Nanobody mutations at the interface with a bacterial CENP-V/GFA domain-containing protein

The target is a CENP-V/GFA domain-containing protein from Bacteria, and the binder is a nanobody; residues are numbered sequentially along each chain.

Target sequence: MTLKGSCACGEVSYQITDPLKLVGNCHCSICRKTHGAAYVTWGIIAPGQFRWVTGEDAVVHRESSPGRTRCFCGKCGSPLASAHEGKVGEIVVGTLDDHPGSGPGEHIFVASKAPWHEITDNLPQHPEWPPGFTP

Starting nanobody sequence: EVQLVESGGGLVQPGGSLRLSCAASGFIFEGYSMSWVRQAPGKGLEWVSYIRYNGGSTNYADSVKGRFTISRDNSKNTLYLQMNSLRAEDTASYYCARLWAWGVYVDVWGQGTLVTVSS

Predicted complex (target, then binder):
């Protein structure tokens, strides 16, 4: 199974092997501001699922904290992914060209939710990060 | 090479205390959220505690809340678990775990350190 994604101008494309590990909505203020949106839908992947297919040299990497970077198209500004020490761990689901197989399963950083936005689904809501991992 | 090495386990009486350490190497420690996970003999894995990569948020399983304290020293690349008021049911191998994206996935495990709580 391979999922493909691209930026708005088509310069940058990527692929994901195997299904996404989780899909969720992040309401943190940095996500809202960097995407100009009420929240961002992220697809979580394991290390090694991701590769750039075309336009990798046009990708801009902006460090947001030590070892954490946001990746966006340098030509059109589309935010595409987030990486940990150069390994992509999250992709912006809105940039997928293929259906990810499932929609968001949860909301995170709801403590930072935009005050003008109302969450109307019944998905779990976490004030910050989810409380751990499933073994 | 990415490594997590736990230490500080041992035999302790009920009501006693231990401090576990996890030495991290081969990666940017301060960039990763971390957890302690334990496995009692013959049982599955049980998440114990979580600490955010910047140290700003912690969380605990109900079974250890109020007794255990997770902390980290990013200048020493070390994760800690202070365990107080130990009980027989805390007997387990304790693993240091590096969390991948959103904490949904452990991508690096330590080898574990055994804690035995017994009279």
């Amino acid at each position: 199974m391979t999922l493909k994604g691209s930026c708005a101008c088509g310069e940058v494309s990527y692929q994901i092997t195997d299904p996404l590990k989780l899909v969720g909505n992040c309401h943190c203020s940095i996500c809202r501001k960097t995407h100009g949106a009420a929240y961002v839908t992220w697809g979580i992947i394991a290390p090694g699922q991701f590769r750039w297919v075309t336009g990798e040299d046009a990708v801009v990497h902006r460090e947001s904290s030590p070892g954490r970077t946001r990746c966006f198209c340098g030509k059109c500004g589309s935010p595409l992914a987030s990486a940990h020490e150069g390994k992509v761990g999250e992709i912006v689901v809105g940039t997928l060209d293929d259906h990810p197989g499932s929609g968001p399963g949860e909301h995170i950083f709801v403590a930072s939710k935009a005050p003008w936005h109302e969450i109307t689904d019944n998905l779990p809501q976490h004030p910050e990060w989810p409380p751990g991992f499933t073994p | 090479e990415v490594q997590l090495v736990e230490s500080g386990g041992g035999l302790v009486q009920p009501g006693g205390s231990l401090r576990l350490s996890c030495a991290a190497s081969g990666f940017i420690f301060e960039g990763y959220s971390m957890s302690w996970v334990r496995q009692a003999p013959g049982k599955g894995l049980e998440w114990v505690s979580y600490i955010r990569y910047n140290g700003g948020s912690t969380n605990y399983a109900d079974s250890v809340k109020g007794r255990f304290t997770i902390s980290r020293d990013n200048s020493k690349n070390t994760l800690y678990l202070q365990m107080n008021s130990l009980r027989a049911e805390d007997t387990a191998s304790y693993y240091c775990a590096r969390l991948w994206a959103w904490g949904v996935y452990v991508d690096v495990w330590g080898q574990g350190t055994l804690v035995t709580v017994s009279s």

All structures and outcomes described here are computed by a prediction model, and none has been confirmed by experiment.

1. The first candidate combines Y50F in CDR2 with W102Y in CDR3. In the starting design, Tyr50 packs on the target's Trp129, while Trp102 fills a largely hydrophobic site made by Leu22, Gly24, Trp42, Ile44, Glu90, Ile108 and Trp129. The pair is predicted to destabilize the complex strongly, so the starting design remains the current lead. Neither new side chain is placed reliably, so its contacts cannot be read. A likely factor is that Tyr is smaller and more polar than the Trp it replaces, though the pair does not separate the two effects.

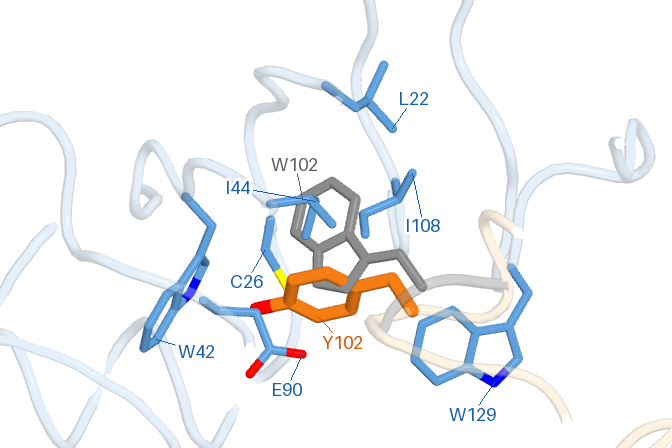
Close-up of W102Y, with the old side chain in gray, the new one in orange and the target's Leu22, Cys26, Trp42, Ile44, Glu90, Ile108 and Trp129 in blue. Here and below, any dashes link polar atoms that lie close in one sampled model; the description keeps to bonds found in a majority of the models.

2. The next candidate carries G31A and S33H, both in CDR1. Gly31 makes a backbone hydrogen bond to the target's Arg68; Ser33 has no steady contact with the target. Together the mutations bring a predicted gain, and both are carried forward in the new current lead. Ala31 keeps the backbone bond and adds packing on Gly67, whereas His33 only grazes Arg68. Elsewhere, Asn59 gains Pro131 and Trp100 gains Val88, while Arg52 gives up Trp129. The small methyl group of Ala31 probably adds contact at little cost, but the share owed to each mutation is unknown.

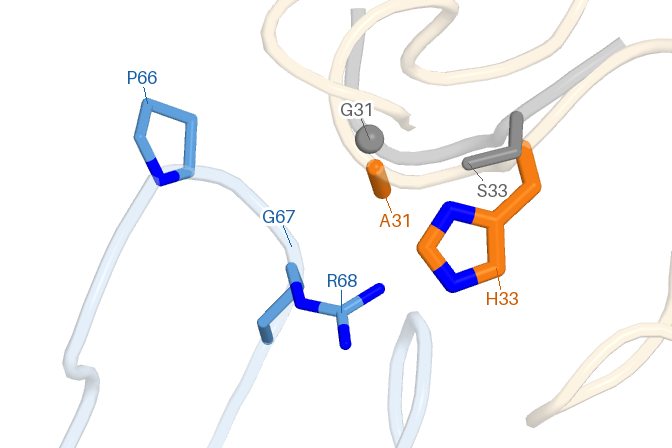
Close-up of G31A and S33H with the target's Pro66, Gly67 and Arg68.

3. Y32S and Y105D are tested together. Tyr32 in CDR1 packs on the target's Glu85 and hydrogen-bonds to it; Tyr105 in CDR3 packs on Ala46 and Pro47. This candidate is expected to be a much weaker binder than the current lead, which stays in place. The model gives no trustworthy position for either new residue. One plausible reason is that Asp105 would bring a charge to a nonpolar patch, but the loss of Tyr32 may matter as much.

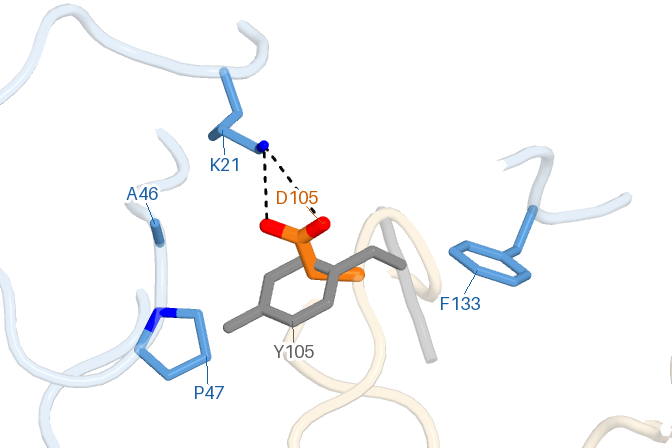
Close-up of Y105D with the target's Lys21, Ala46, Pro47 and Phe133.

4. Here A31E in CDR1 joins A101Y in CDR3. In the current lead, Ala31 packs on the target's Gly67 and keeps its backbone bond to Arg68, while Ala101 packs on Gly89 and Glu90. A large predicted loss follows, and both mutations are dropped. The placement of both new side chains is too uncertain to interpret. Each is far bulkier than Ala, which may be hard to accommodate where the small residue already touches the target.

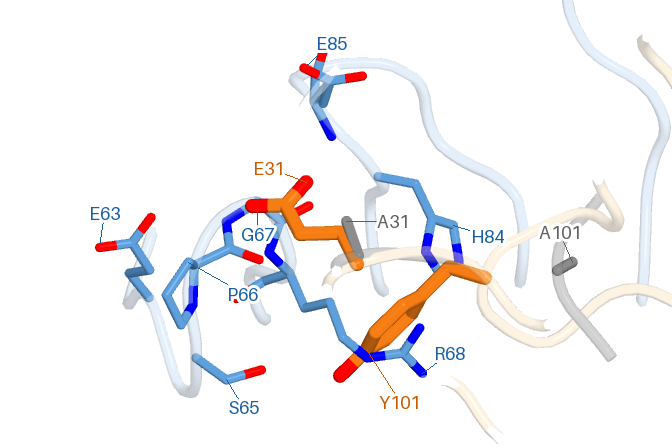
Close-up of A101Y and A31E, laid onto the earlier design's pose, with the target's Glu63, Ser65, Pro66, Gly67, Arg68, His84 and Glu85.

5. Y32T is paired with V104M. Tyr32 holds Glu85 through packing and a hydrogen bond, and Val104 in CDR3 packs on the target's Leu22 and Ile44. The complex is predicted to be strongly destabilized, leaving the current lead unchanged. Thr32 makes only slight contact with Glu85, and Met104 keeps Leu22 but exchanges Ile44 for Pro130. Arg52 gains a salt bridge with Glu128, yet Glu30 loses Pro66 and Ala31 loses both Gly67 and its bond to Arg68. Thr lacks the aromatic ring of Tyr, which probably contributes to the weaker hold on Glu85.

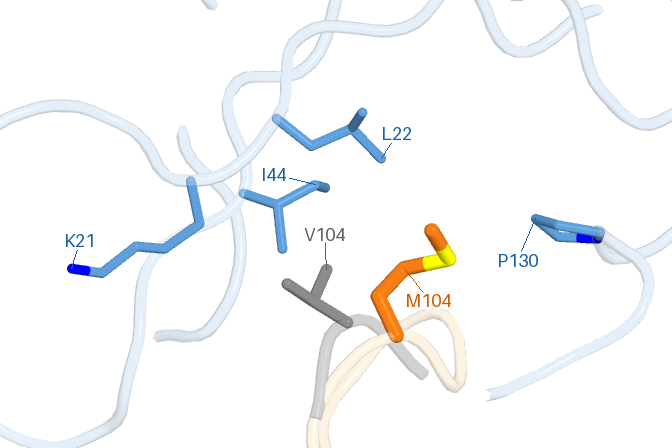
Close-up of V104M with the target's Lys21, Leu22, Ile44 and Pro130.

6. This candidate has I28D in CDR1 and W100F in CDR3. Ile28 packs on the target's Pro66 and Glu85 and makes a backbone hydrogen bond to Glu85. Trp100 packs on Ala46, Pro47, His84, Lys87, Val88 and Gly89, and its side chain bonds to the backbone of Ile45. The mutations carry a large predicted loss, and the current lead is retained. Asp28 scarcely meets Glu85, while Phe100 loses Ala46 and the bond to Ile45. Contacts from Glu30 to Pro66 and from Tyr53 to Arg68 also vanish, as does Ala31's backbone bond. Tyr105 gains Ile45, but Arg98 now lies near the like-charged Lys87. Phe cannot form a side-chain hydrogen bond, and Asp28 shares the negative charge of Glu85; both probably hurt.

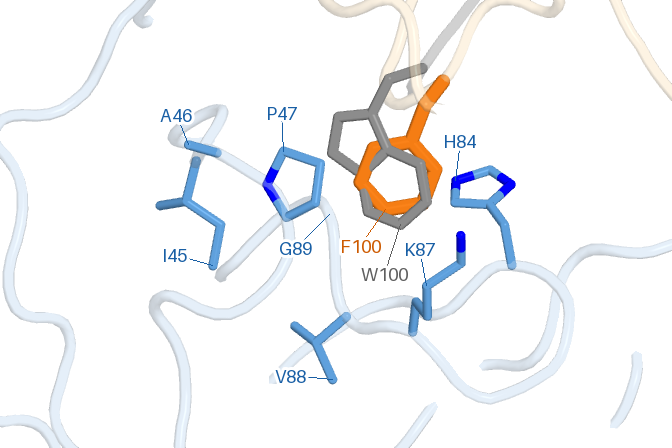
Close-up of W100F with the target's Ile45, Ala46, Pro47, His84, Lys87, Val88 and Gly89.

7. Y32H and S35W, both in CDR1, come next. Tyr32 has its packing and hydrogen bond with Glu85, while Ser35 makes only a faint contact with the target's Phe133. Compared with the current lead, the candidate is expected to be a far weaker binder, and neither mutation is kept. His32 preserves the hydrogen bond but not the packing; Trp35 does pack on Phe133. Trp47 moves from Phe133 to Thr134, Tyr50 gains Gly132 and Tyr105 gains Ile45, while Glu30 loses Pro66 and Ala31 loses Gly67. The smaller His ring may explain the lost packing, but the contacts do not fully account for so large an effect.

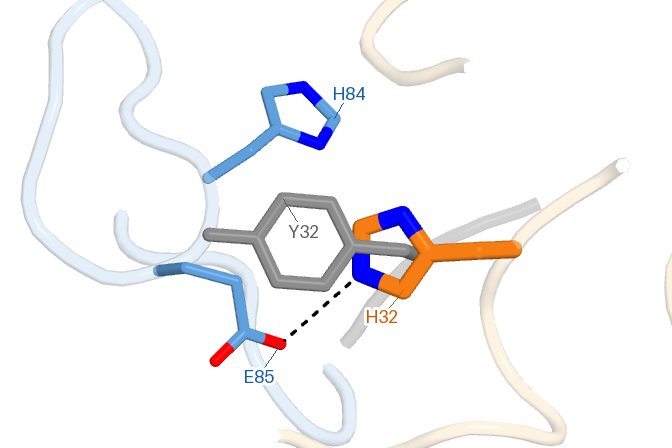
Close-up of Y32H with the target's His84 and Glu85.

8. Y32L is combined with L99F in CDR3. Tyr32 again starts with packing and a hydrogen bond to Glu85, and Leu99 packs on the target's Phe133. The prediction is a large loss, so the current lead stands. No dependable contacts can be assigned to Leu32 or Phe99. Leu cannot replace the hydrogen bond made by Tyr32, a likely part of the cost, though the effect of L99F is not isolated.

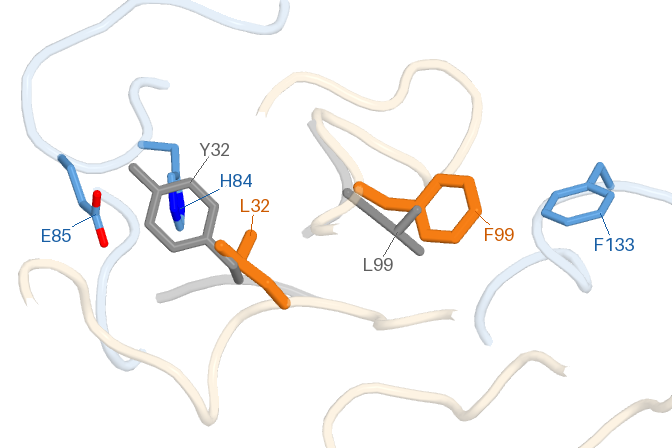
Close-up of Y32L and L99F with the target's His84, Glu85 and Phe133.

9. W102F and Y105D alter two aromatic residues in CDR3. In the current lead, Trp102 touches Leu22, Gly24, Cys26, Trp42, Ile44, Glu90, Ile108 and Trp129 of the target; Tyr105 packs on Ala46 and Pro47. The complex is again predicted to be strongly destabilized, and both mutations are discarded. The modelled pose is too unsure to show what replaces these contacts. Phe is smaller than Trp, and Asp is charged, so either change could plausibly weaken this mostly nonpolar region.

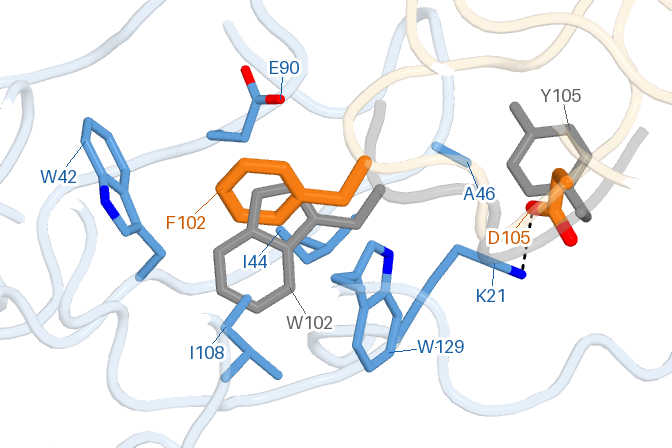
Close-up of W102F and Y105D with the target's Lys21, Trp42, Ile44, Ala46, Glu90, Ile108 and Trp129.

10. Y53N in CDR2 accompanies V104T in CDR3. Tyr53 packs on the target's Arg68, and Val104 on Leu22 and Ile44. There is a predicted loss, clear but not among the large ones, and the current lead is unchanged. Asn53 touches Ser65 and Arg68 only lightly; Thr104 does the same with Leu22, Pro130 and Phe133. Arg52 gains Trp129, but Trp100 loses Ala46 and Val88, and Ala101 loses Gly89. Both replacements are more polar or smaller, which fits the thinner packing.

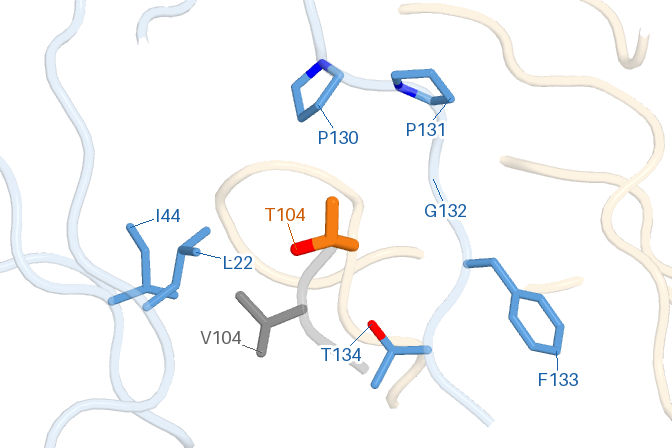
Close-up of V104T with the target's Leu22, Ile44, Pro130, Pro131, Gly132, Phe133 and Thr134.

11. W100Y and V104Q are both in CDR3. Trp100 combines broad packing, from Ala46 to Gly89, with a side-chain bond to the backbone of Ile45; Val104 packs on Leu22 and Ile44. This candidate is expected to be a much weaker binder, and the current lead carries on. Tyr100 keeps Ala46, Pro47 and Gly89 and bonds instead to the backbone of Val88. Gln104 keeps Leu22 and gains a hydrogen bond to Glu106, but loses Ile44. The binder's Trp109 gains Phe133, whereas Arg52 loses the target's Phe109 and Asn59 loses Pro131. The new hydrogen bonds apparently do not repay the lost packing.

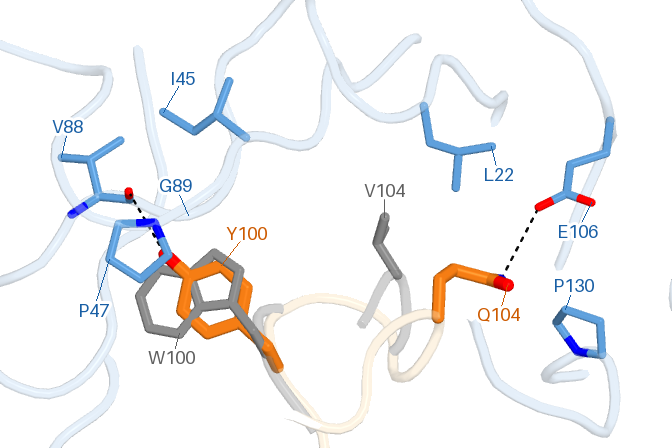
Close-up of W100Y and V104Q with the target's Leu22, Ile45, Pro47, Val88, Gly89, Glu106 and Pro130.

12. S35G removes a small side chain in CDR1, while V104W enlarges one in CDR3. Ser35 only brushes the target's Phe133; Val104 packs on Leu22 and Ile44. The pair is predicted to destabilize the complex, though less than the severest cases, and is not adopted. Gly35 has no steady contact, and Trp104 retains Leu22 but not Ile44. Tyr32 gains His84, Arg52 gains Trp129 and Ala101 gains Ile44; in exchange, Asn59 loses Pro131, Trp100 loses Ala46 and Ala101 loses Gly89. The extra bulk of Trp104 seems to buy no extra contact of its own.

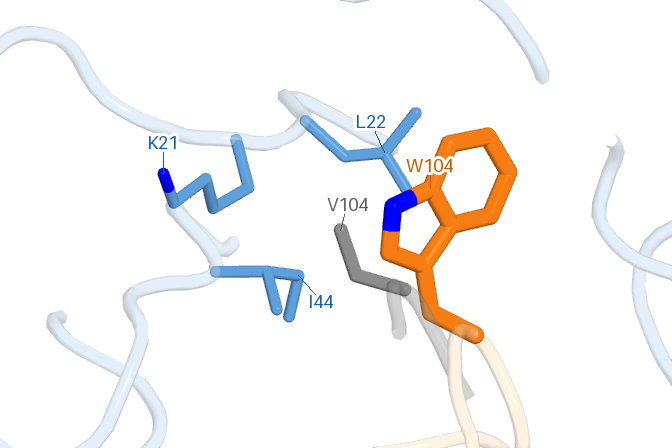
Close-up of V104W with the target's Lys21, Leu22 and Ile44.

13. R52S in CDR2 is tried with Y105L in CDR3. Arg52 packs on the target's Phe109, and Tyr105 on Ala46 and Pro47. The pair is predicted to stabilize the complex, and both mutations enter the new current lead. Ser52 packs on Trp129, which Ser57 now also reaches. Leu105 keeps Ala46 but loses Pro47, and Trp100 loses Val88. A nonpolar Leu suits the nonpolar Ala46, but these modest exchanges do not fully explain the gain or show which mutation drives it.

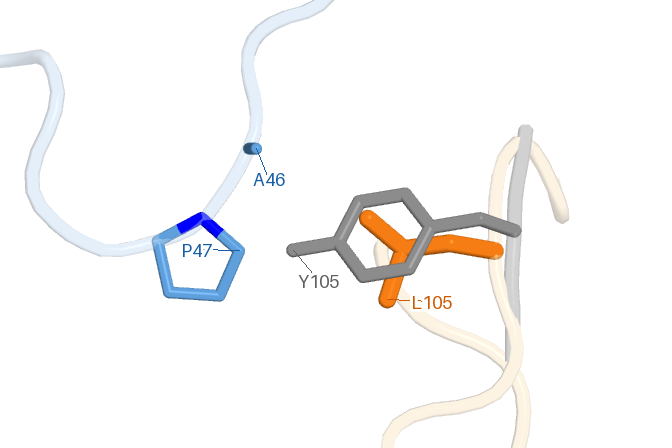
Close-up of Y105L with the target's Ala46 and Pro47.

14. N59K in CDR2 and R98G in CDR3 affect two lightly engaged residues. Asn59 skims the target's Trp129, Pro130 and Pro131, and Arg98 comes only loosely against Glu85. Even so, a large predicted loss results, and the current lead is kept. Neither replacement has a reliable modelled position. R98G removes a positive charge near the negative Glu85, a possible contributor, but the faint starting contacts do not explain the size of the loss.

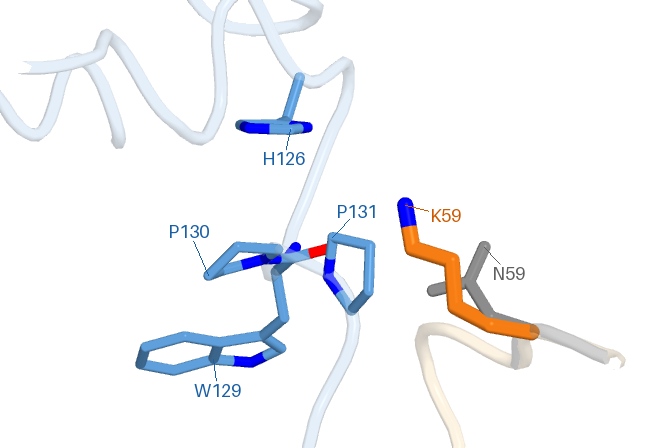
Close-up of N59K, laid onto the earlier design's pose, with the target's His126, Trp129, Pro130 and Pro131.

15. Y50Q and S57T both lie in CDR2. Tyr50 packs on the target's Trp129, and Ser57 on Glu128 and Trp129. The candidate is expected to be a stronger binder than the current lead, and both mutations are accepted. The Gln50 side chain hydrogen-bonds to the backbone of Pro130 and Gly132 and packs on Pro131, in place of Trp129. Thr57 keeps both of its neighbors and adds a hydrogen bond to Glu128. These added polar contacts probably help, although the two mutations are not tested apart.

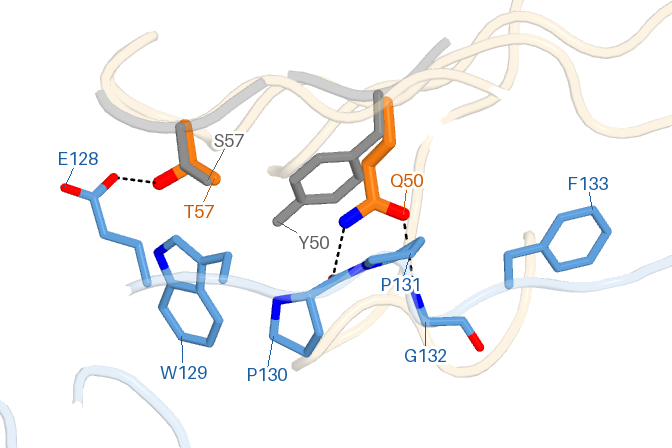
Close-up of Y50Q and S57T with the target's Glu128, Trp129, Pro130, Pro131, Gly132 and Phe133.

The last accepted candidate is the best overall, with a large predicted gain over the starting design. It carries G31A, S33H, Y50Q, R52S, S57T and Y105L.

Final nanobody sequence: EVQLVESGGGLVQPGGSLRLSCAASGFIFEAYHMSWVRQAPGKGLEWVSQISYNGGTTNYADSVKGRFTISRDNSKNTLYLQMNSLRAEDTASYYCARLWAWGVLVDVWGQGTLVTVSS

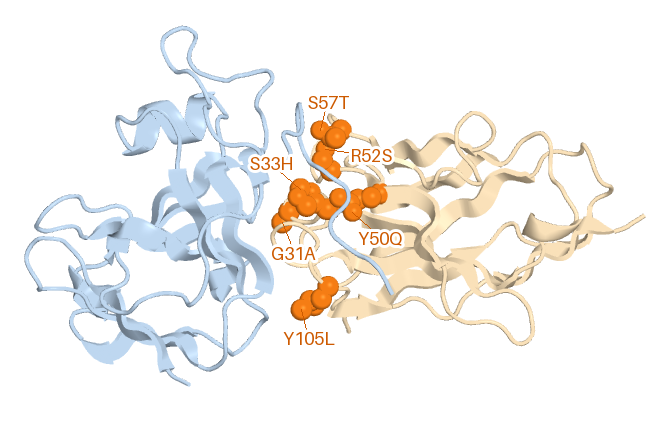
The whole final complex, with the target in pale blue, the binder in pale orange and the side chains that differ from the start as orange spheres.

For this target, the predictions favor a binder with large aromatic residues at the center of CDR3. Trp102 occupies the site around Leu22, Trp42, Ile44, Ile108 and Trp129, and Trp100 combines packing with a side-chain bond to the backbone of Ile45. Smaller aromatics at either position appear only in losing pairs. Val104 is best left as a compact nonpolar residue facing Leu22 and Ile44: Met, Thr, Gln and Trp all accompany losses. Position 105 accepts Leu beside Ala46, while Asp there is best avoided.

In CDR1, Tyr32 is favored for pairing packing with a hydrogen bond to Glu85; Ser, Thr, His and Leu all appear in candidates with large losses. Position 31 favors a small residue, with Ala in a winning pair and Glu in a losing one. Acidic residues facing Glu85 look unwise, as I28D suggests. In CDR2, polar side chains that can hydrogen-bond, such as Gln50 and Thr57, suit the loop from Glu128 to Gly132. Because every candidate changes two residues at once, these preferences remain inferences about positions, not isolated effects.